Researcher: The target is a cyanobacterial (Cyanophyceae) peptidase C39 domain-containing protein: MSFLGQNQAKLSSWQFIEMWVDPTSDLPYVLMLVGDVDGSYKIYDPTEGYKIVYSEQDYEKVKDFLLEDEYVQIGNRYQEDERNPLVA

The starting nanobody, numbered sequentially, is: QVQLVESGGGLVQVGGSLRLSCVVSGSVKRLLFMGWYRQAPGKRREMVADISYQGNAEYAGSVKGRFTISRDNAKKTSYLQMNNVKPEDTGVYYCRLGSPGTYWGQGTQVTVSS

Folding the sequences together gives this model.
């Protein structure tokens, strides 16, 4: 078993995902905010093939981008480690 | 209701330059993506350029290095600067607004003449 594999075995580039909705549109519009392991925070648009709309190194700035257009978060933040919840 | 109004089309000589503009009006939030597509007679509509809210641009290979897309978020406007135009650039150019929703302009004709 390689020790380097453990350091590189963080199995995804993201640490958490949040789903945000604009409920004021005729059809509610959803964006995905992702916190990456490199410390960046990116907003993806699933309707546009998951293209990045906005990226920042400061979560509050990315969150303010959404809040200024009246987006609201749906549900809770989904953490990367929740993909294997039986460890608790 | 959202309207996209293109302007700046017309006749341009080979090797010349032309600037297209697209102004978005109506009840619209932030314009997440703005783009330009074109359609030549007998061909499918193809992407020319696209630009994100933050200014990241993508281009079709056939126009890269000759065309530049930009946007002014305060004016809700995108621009397509067409330099060193070629006969194959002839077609109807459509402004596209992506997200929220998808909207198209009516199109503006660009004709490259020798």
């Amino acid at each position: 078993m390689s020790f380097l594999g453990q350091n590189q075995a963080k199995l995804s580039s993201w640490q958490f995902i949040e789903m945000w909705v604009d409920p004021t549109s005729d059809l509610p519009y959803v964006l995905m905010l992702v916190g990456d392991v490199d410390g960046s925070y990116k907003i993806y648009d699933p309707t546009e093939g998951y293209k990045i709309v906005y990226s920042e190194q400061d979560y509050e700035k990315v969150k303010d981008f959404l809040l200024e257009d009246e987006y609201v978060q749906i549900g809770n933040r989904y953490q990367e480690d929740e993909r294997n919840p039986l460890v608790a | 209701q959202v309207q996209l109004v293109e302007s700046g089309g017309g006749l341009v000589q080979v090797g010349g330059s032309l600037r297209l503009s697209c102004v978005v009006s109506g009840s619209v939030k932030r314009l997440l993506f703005m783009g330009w597509y074109r359609q030549a007679p007998g061909k499918r509509r193809e992407m020319v350029a696209d630009i994100s809210y933050q200014g990241n641009a993508e281009y079709a290979g056939s126009v890269k290095g000759r065309f530049t897309i930009s946007r002014d978020n305060a004016k809700k406007t995108s621009y397509l600067q067409m330099n060193n135009v070629k006969p194959e650039d002839t077609g109807v150019y459509y402004c596209r607004l992506g997200s929220p929703g998808t909207y198209w302009g009516q199109g503006t004709q660009v004709t490259v003449s020798s």

Modeller: All structures and binding effects here are computed, not measured, and may be mistaken.

Researcher: Is there any binding benefit from Asn56Asp/Pro100Ser in the nanobody?

Modeller: Yes, a predicted benefit, so this design becomes the incumbent. In CDR3, Pro100 only rests against the target's Tyr29. Serine keeps that contact and adds hydrogen bonds to the target's Asp22 and Tyr71. Position 56, in CDR2, has no lasting contact either way, so serine is the likelier cause, though it isn't isolated.

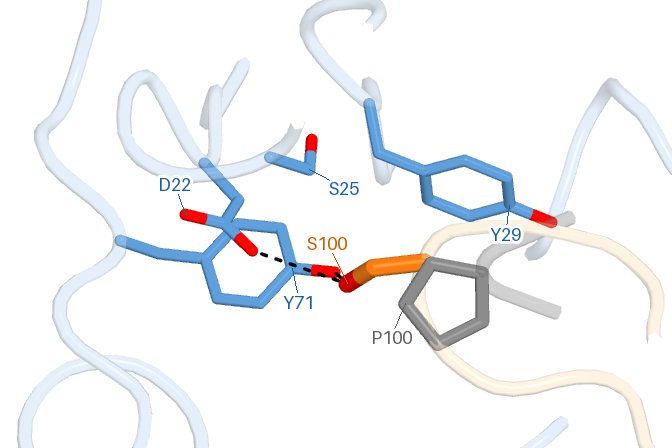
Pro100Ser, with the old side chain gray, the new one orange, and target Asp22, Tyr29 and Tyr71 blue. Dashes in these pictures mark polar contacts in a single prediction; the text counts only contacts that most of the models share.

Researcher: Is binding impaired by Phe33Val/Ser100Val?

Modeller: No, it's predicted to be preserved, and the incumbent stays. In CDR1, Phe33 covers the target's Asp45, Glu48, Lys51 and Val53, whereas valine reaches only Glu48 and Lys51. Val100 loses serine's contacts. The pose shifts, however: the binder's Leu31 takes over from its Leu32, meeting the target's Leu31, Ile43 and Tyr54, which may compensate.

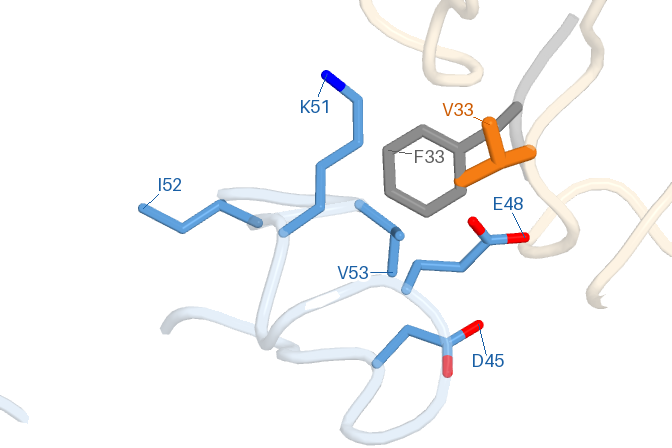
Phe33Val beside target Asp45, Glu48, Lys51 and Val53.

Researcher: Does Ser100Val alone strengthen or weaken the complex?

Modeller: It weakens it in the prediction. Valine still touches the target's Tyr29 but has no hydroxyl for Asp22 and Tyr71. Losing those hydrogen bonds probably accounts for the decline.

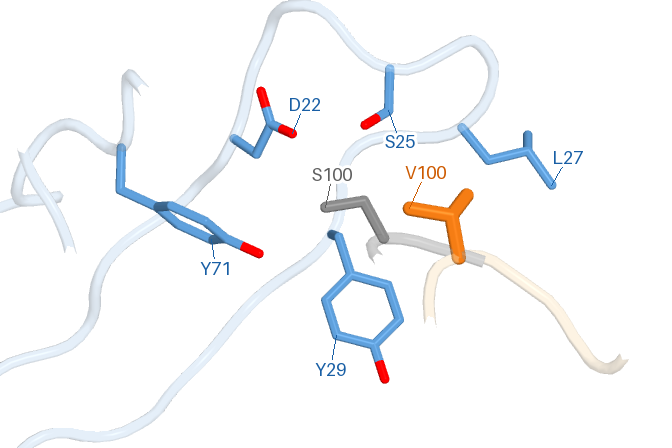
Ser100Val beside target Asp22, Tyr29 and Tyr71.

Researcher: Tell me what Ser100Ile does to affinity.

Modeller: It lowers predicted affinity. Isoleucine likewise keeps the target's Tyr29 and forfeits both hydrogen bonds. A new backbone bond from the binder's Ser99 to Tyr29 apparently can't make up for them.

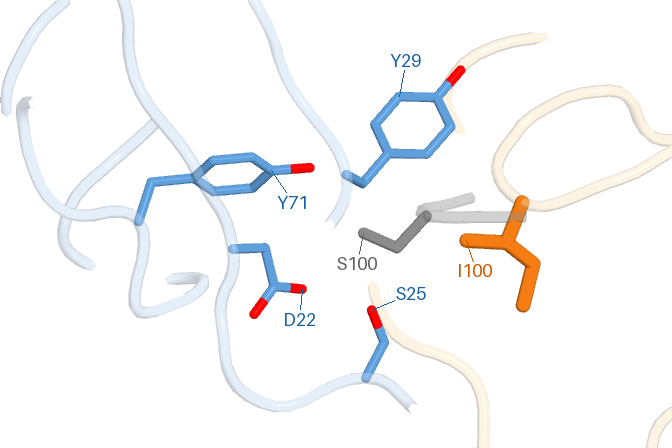
Ser100Ile beside target Asp22, Tyr29 and Tyr71.

Researcher: True or false: relative to the incumbent, Asp50Trp would favor binding.

Modeller: True, as modelled, and it is carried forward. This CDR2 position trades a salt bridge with the target's Lys51 for a broad ring lying against Lys51 and Val53. The binder's Tyr37 gains a hydrogen bond to the target's Glu48, and its Tyr53 pairs backbones with Val53. Closer fit along that strand seems to outweigh the lost charge pair.

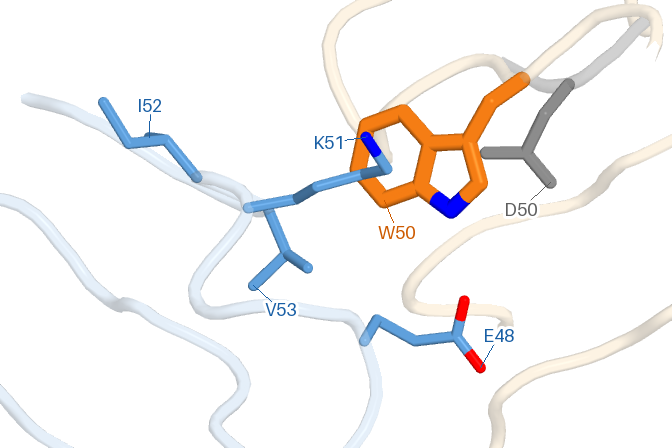
Asp50Trp beside target Glu48, Lys51 and Val53.

Researcher: Say whether Tyr53Ile raises binding.

Modeller: It doesn't; predicted binding is flat, so tyrosine stays. Isoleucine at this CDR2 position gives up the target's Tyr54 and the backbone bond to Val53 but still meets Phe65. That hydrophobic contact may suffice.

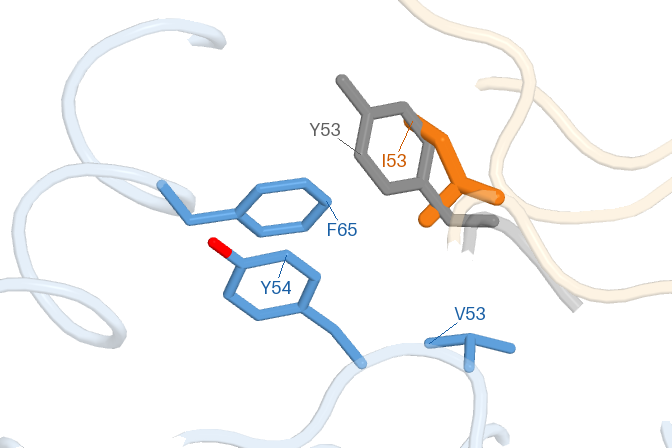
Tyr53Ile beside target Val53, Tyr54 and Phe65.

Researcher: Does any benefit come from Arg96Ser/Thr102Ile?

Modeller: None. It's a large predicted liability. In CDR3, Arg96 forms a salt bridge with the target's Glu48 and Thr102 touches its Tyr29; neither replacement holds a contact. The binder's Tyr37 also loses Glu48. The missing charge pair is a plausible cause, but the two replacements can't be separated.

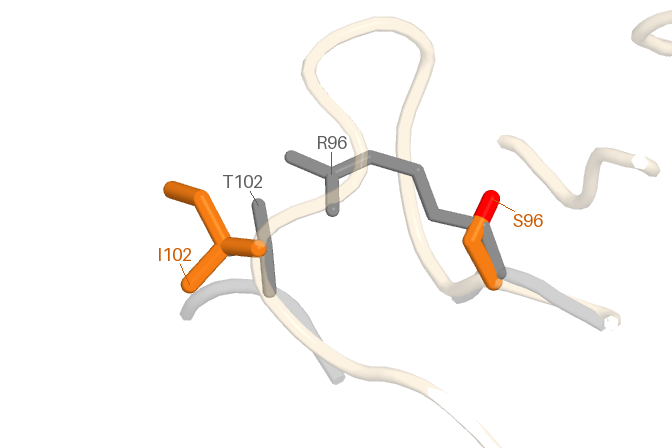
Arg96Ser/Thr102Ile, with the old binder overlaid on the new pose and no target residue near enough to draw.

Researcher: Does Arg30His impair binding?

Modeller: Not at all; predicted binding is enhanced, giving a new incumbent. This CDR1 residue faces the target's helix. Histidine surrenders arginine's salt bridge to Glu68 but hydrogen-bonds to both Glu68 and Asp69, while keeping its hold on Phe65. A compact polar ring seems to fit here better than a long charged chain.

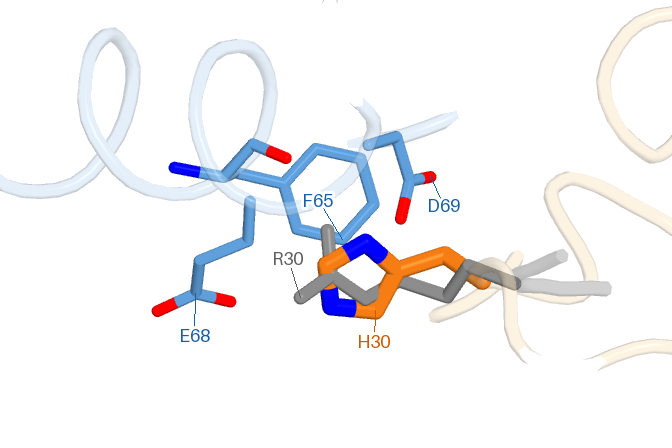
Arg30His beside target Phe65, Glu68 and Asp69.

Researcher: Is the complex stronger or weaker with Trp50Asp/Gly98Val?

Modeller: Stronger, by prediction, and both replacements are kept. Asp50 restores the salt bridge to the target's Lys51, though some contacts with its Val53 go. In CDR3, valine leans on the target's Glu48, where glycine offered nothing, and the binder's Phe33 regains Asp45, Lys51 and Ile52. Since tryptophan earlier beat aspartate, Val98 may drive the gain, but it isn't tested alone.

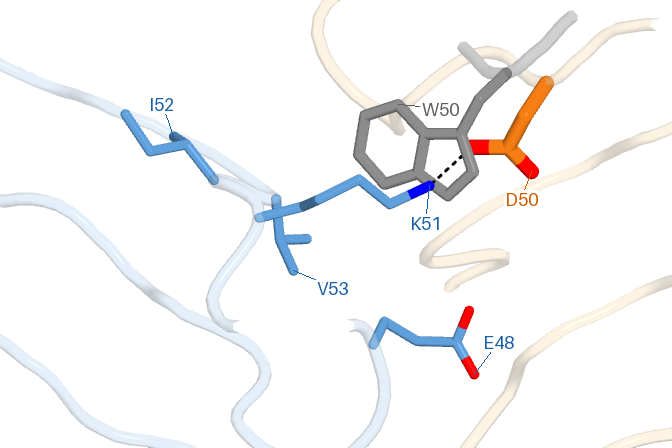
Trp50Asp beside target Glu48, Lys51 and Val53.

Researcher: What does Leu32Arg do to affinity?

Modeller: It lowers it in the model. In CDR1, leucine sits on a hydrophobic patch made of the target's Leu31, Val53 and Phe65. Arginine leaves Phe65, forms a salt bridge with Asp45 and hydrogen-bonds to Tyr29 and Tyr71. Meanwhile the binder's Ser100 loses its bonds to Asp22 and Tyr71, so the new polar contacts appear to cost more than they bring.

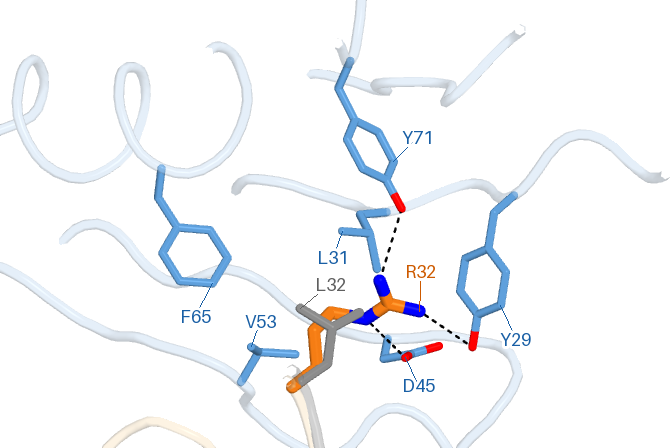
Leu32Arg beside target Tyr29, Leu31, Asp45, Val53, Phe65 and Tyr71.

Researcher: True or false: Val98Ile would favor binding over the incumbent.

Modeller: False; predicted binding is unaffected, and valine stays. Both side chains rest against the target's Glu48, and the extra carbon finds no new partner.

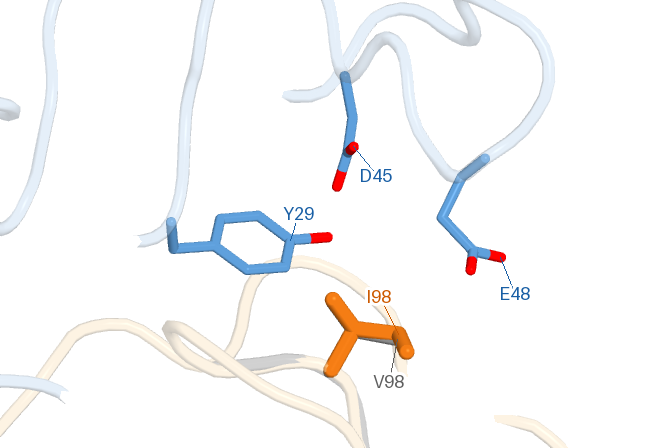
Val98Ile beside target Tyr29, Asp45 and Glu48.

Researcher: Say whether Leu32Phe raises binding.

Modeller: It doesn't; computed binding is level, so leucine remains. Phenylalanine covers the same hydrophobic patch and also reaches the target's Tyr71, but the binder's Tyr53 and Gln54 lose contact with the target's Val53. The changes may cancel.

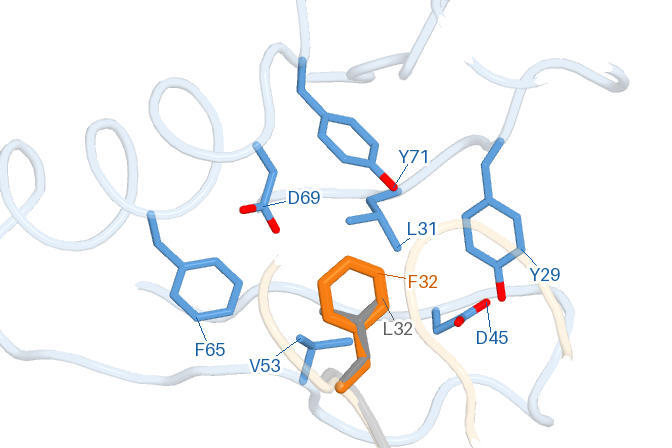
Leu32Phe beside target Leu31, Val53, Phe65 and Tyr71.

Researcher: Any binding benefit from Ser52Val/Ser100Thr?

Modeller: None; the predicted penalty is large. In CDR2, Ser52 only grazes the target, while valine presses against its Lys51 and Val53. Thr100, despite its hydroxyl, loses the hydrogen bonds to the target's Asp22 and Tyr71. The binder's Lys29 also lets go of Asp22 and Thr24, picking up Glu68. Added branching may disturb this polar network, though neither replacement can be singled out.

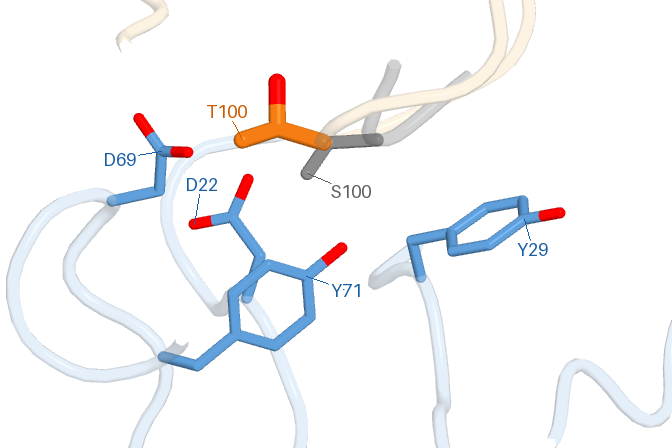
Ser100Thr beside target Asp22, Tyr29, Asp69 and Tyr71.

Researcher: Is binding impaired by Lys29His?

Modeller: Yes, impaired, according to the prediction. In CDR1, lysine forms salt bridges with the target's Asp22 and Glu70 and hydrogen-bonds to Thr24 and the Asp69 backbone. Histidine merely touches Asp69. Being shorter and mostly uncharged, it probably can't span this acidic site.

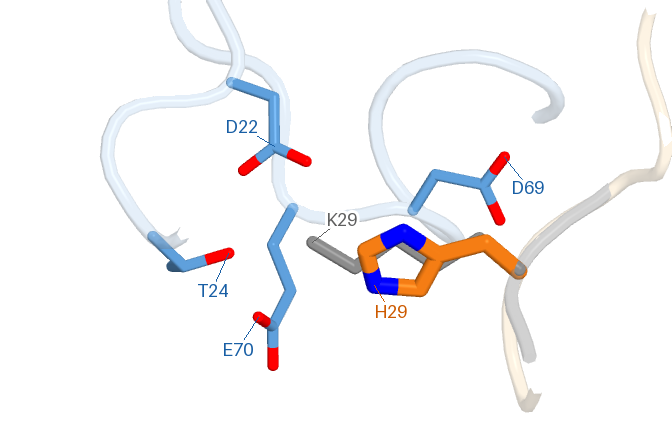
Lys29His beside target Asp22, Thr24, Asp69 and Glu70.

Researcher: Does Phe33Gly/Tyr53Thr strengthen or weaken the complex?

Modeller: It weakens the modelled complex greatly. Glycine abandons everything Phe33 covers on the target: Asp45, Glu48, Lys51, Ile52 and Val53. Thr53 hydrogen-bonds to the target's Val53 backbone but loses Tyr54 and Phe65. Two aromatic surfaces disappear together, and either could contribute.

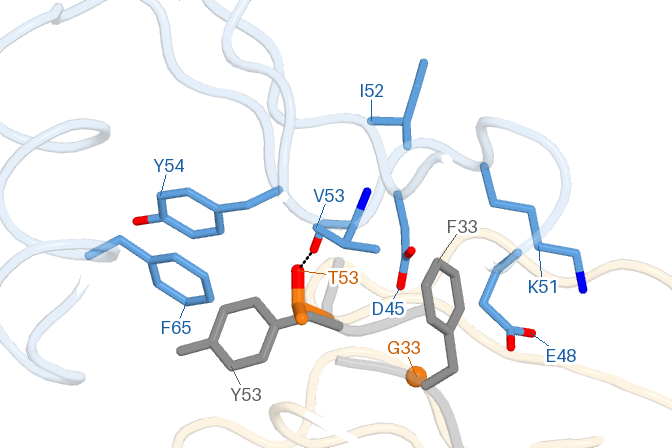
Phe33Gly/Tyr53Thr beside target Asp45, Glu48, Lys51, Val53, Tyr54 and Phe65.

Researcher: Tell me what Ser52Asp does to affinity.

Modeller: It lowers the expected affinity. Like serine, aspartate only skims the target's Ile52 and Val53, and the binder's Tyr53 and Gln54 lose their contacts with Val53. Leu32Phe tolerates those same losses, so contacts don't fully explain this. An unpaired charge beside hydrophobic residues may be the cost.

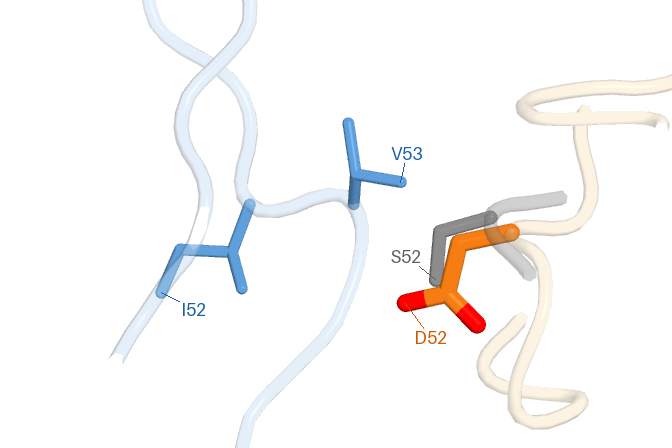
Ser52Asp beside target Ile52 and Val53.

Researcher: True or false: relative to the incumbent, Phe33Asn would favor binding.

Modeller: False; it is predicted to disfavor binding heavily. Asparagine hardly reaches the surface the ring covered, from the target's Asp45 to Val53, and the binder's Leu32, Tyr53 and Gln54 also lose contacts. This lone replacement suggests that nonpolar bulk at 33 supports the pose. The smaller valine held up only in a paired design that shifted.

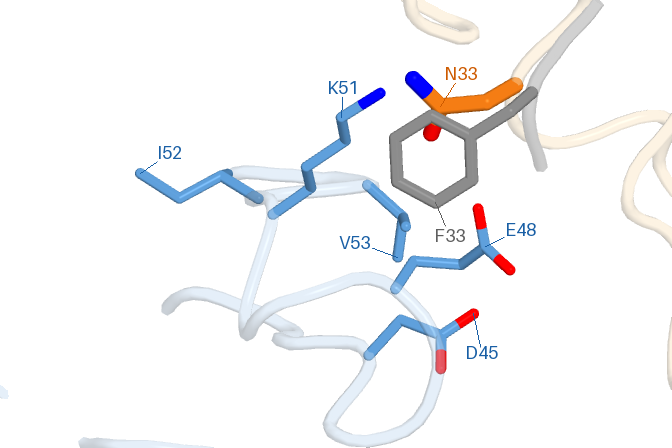
Phe33Asn beside target Asp45, Glu48, Lys51, Ile52 and Val53.

Researcher: Say whether Tyr53Trp/Ser100Tyr raises binding.

Modeller: It doesn't; it lowers predicted binding. Tryptophan keeps tyrosine's contacts with the target's Val53, Tyr54 and Phe65. Tyr100 only brushes the target and loses serine's hydrogen bonds. That points toward position 100, without isolating it.

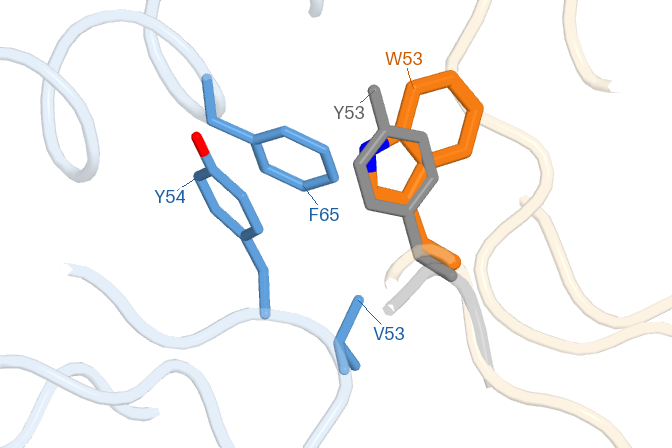
Tyr53Trp beside target Val53, Tyr54 and Phe65.

Researcher: Which design is best overall?

Modeller: The incumbent carrying Arg30His/Asn56Asp/Gly98Val/Pro100Ser. It has a confidently modelled interface and is predicted to bind far better than the start: QVQLVESGGGLVQVGGSLRLSCVVSGSVKHLLFMGWYRQAPGKRREMVADISYQGDAEYAGSVKGRFTISRDNAKKTSYLQMNNVKPEDTGVYYCRLVSSGTYWGQGTQVTVSS

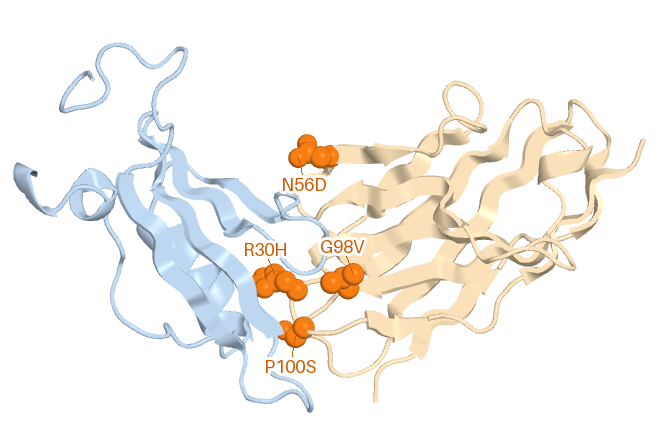
The final complex, with the target pale blue, the binder pale orange and side chains that differ from the start as orange spheres.

Researcher: What does this target want from a binder?

Modeller: The predictions favor well-placed polar groups at its acidic sites. On the binder, that means lysine at 29 for the target's Asp22 and Glu70, histidine at 30 for Glu68 and Asp69, and serine at 100 for Asp22 and Tyr71. Arg96, opposite the target's Glu48, looks worth keeping, as does valine or isoleucine at 98, though that evidence comes from paired replacements.

They also favor hydrophobic cover: leucine or phenylalanine at 32 against the target's Leu31, Val53 and Phe65, phenylalanine at 33, and tyrosine or isoleucine at 53. Position 50 can meet the target's Lys51 with either aspartate or tryptophan.

They argue against charge at 32 or 52, a small polar residue at 33, trading away lysine at 29, and bulkier side chains at 100.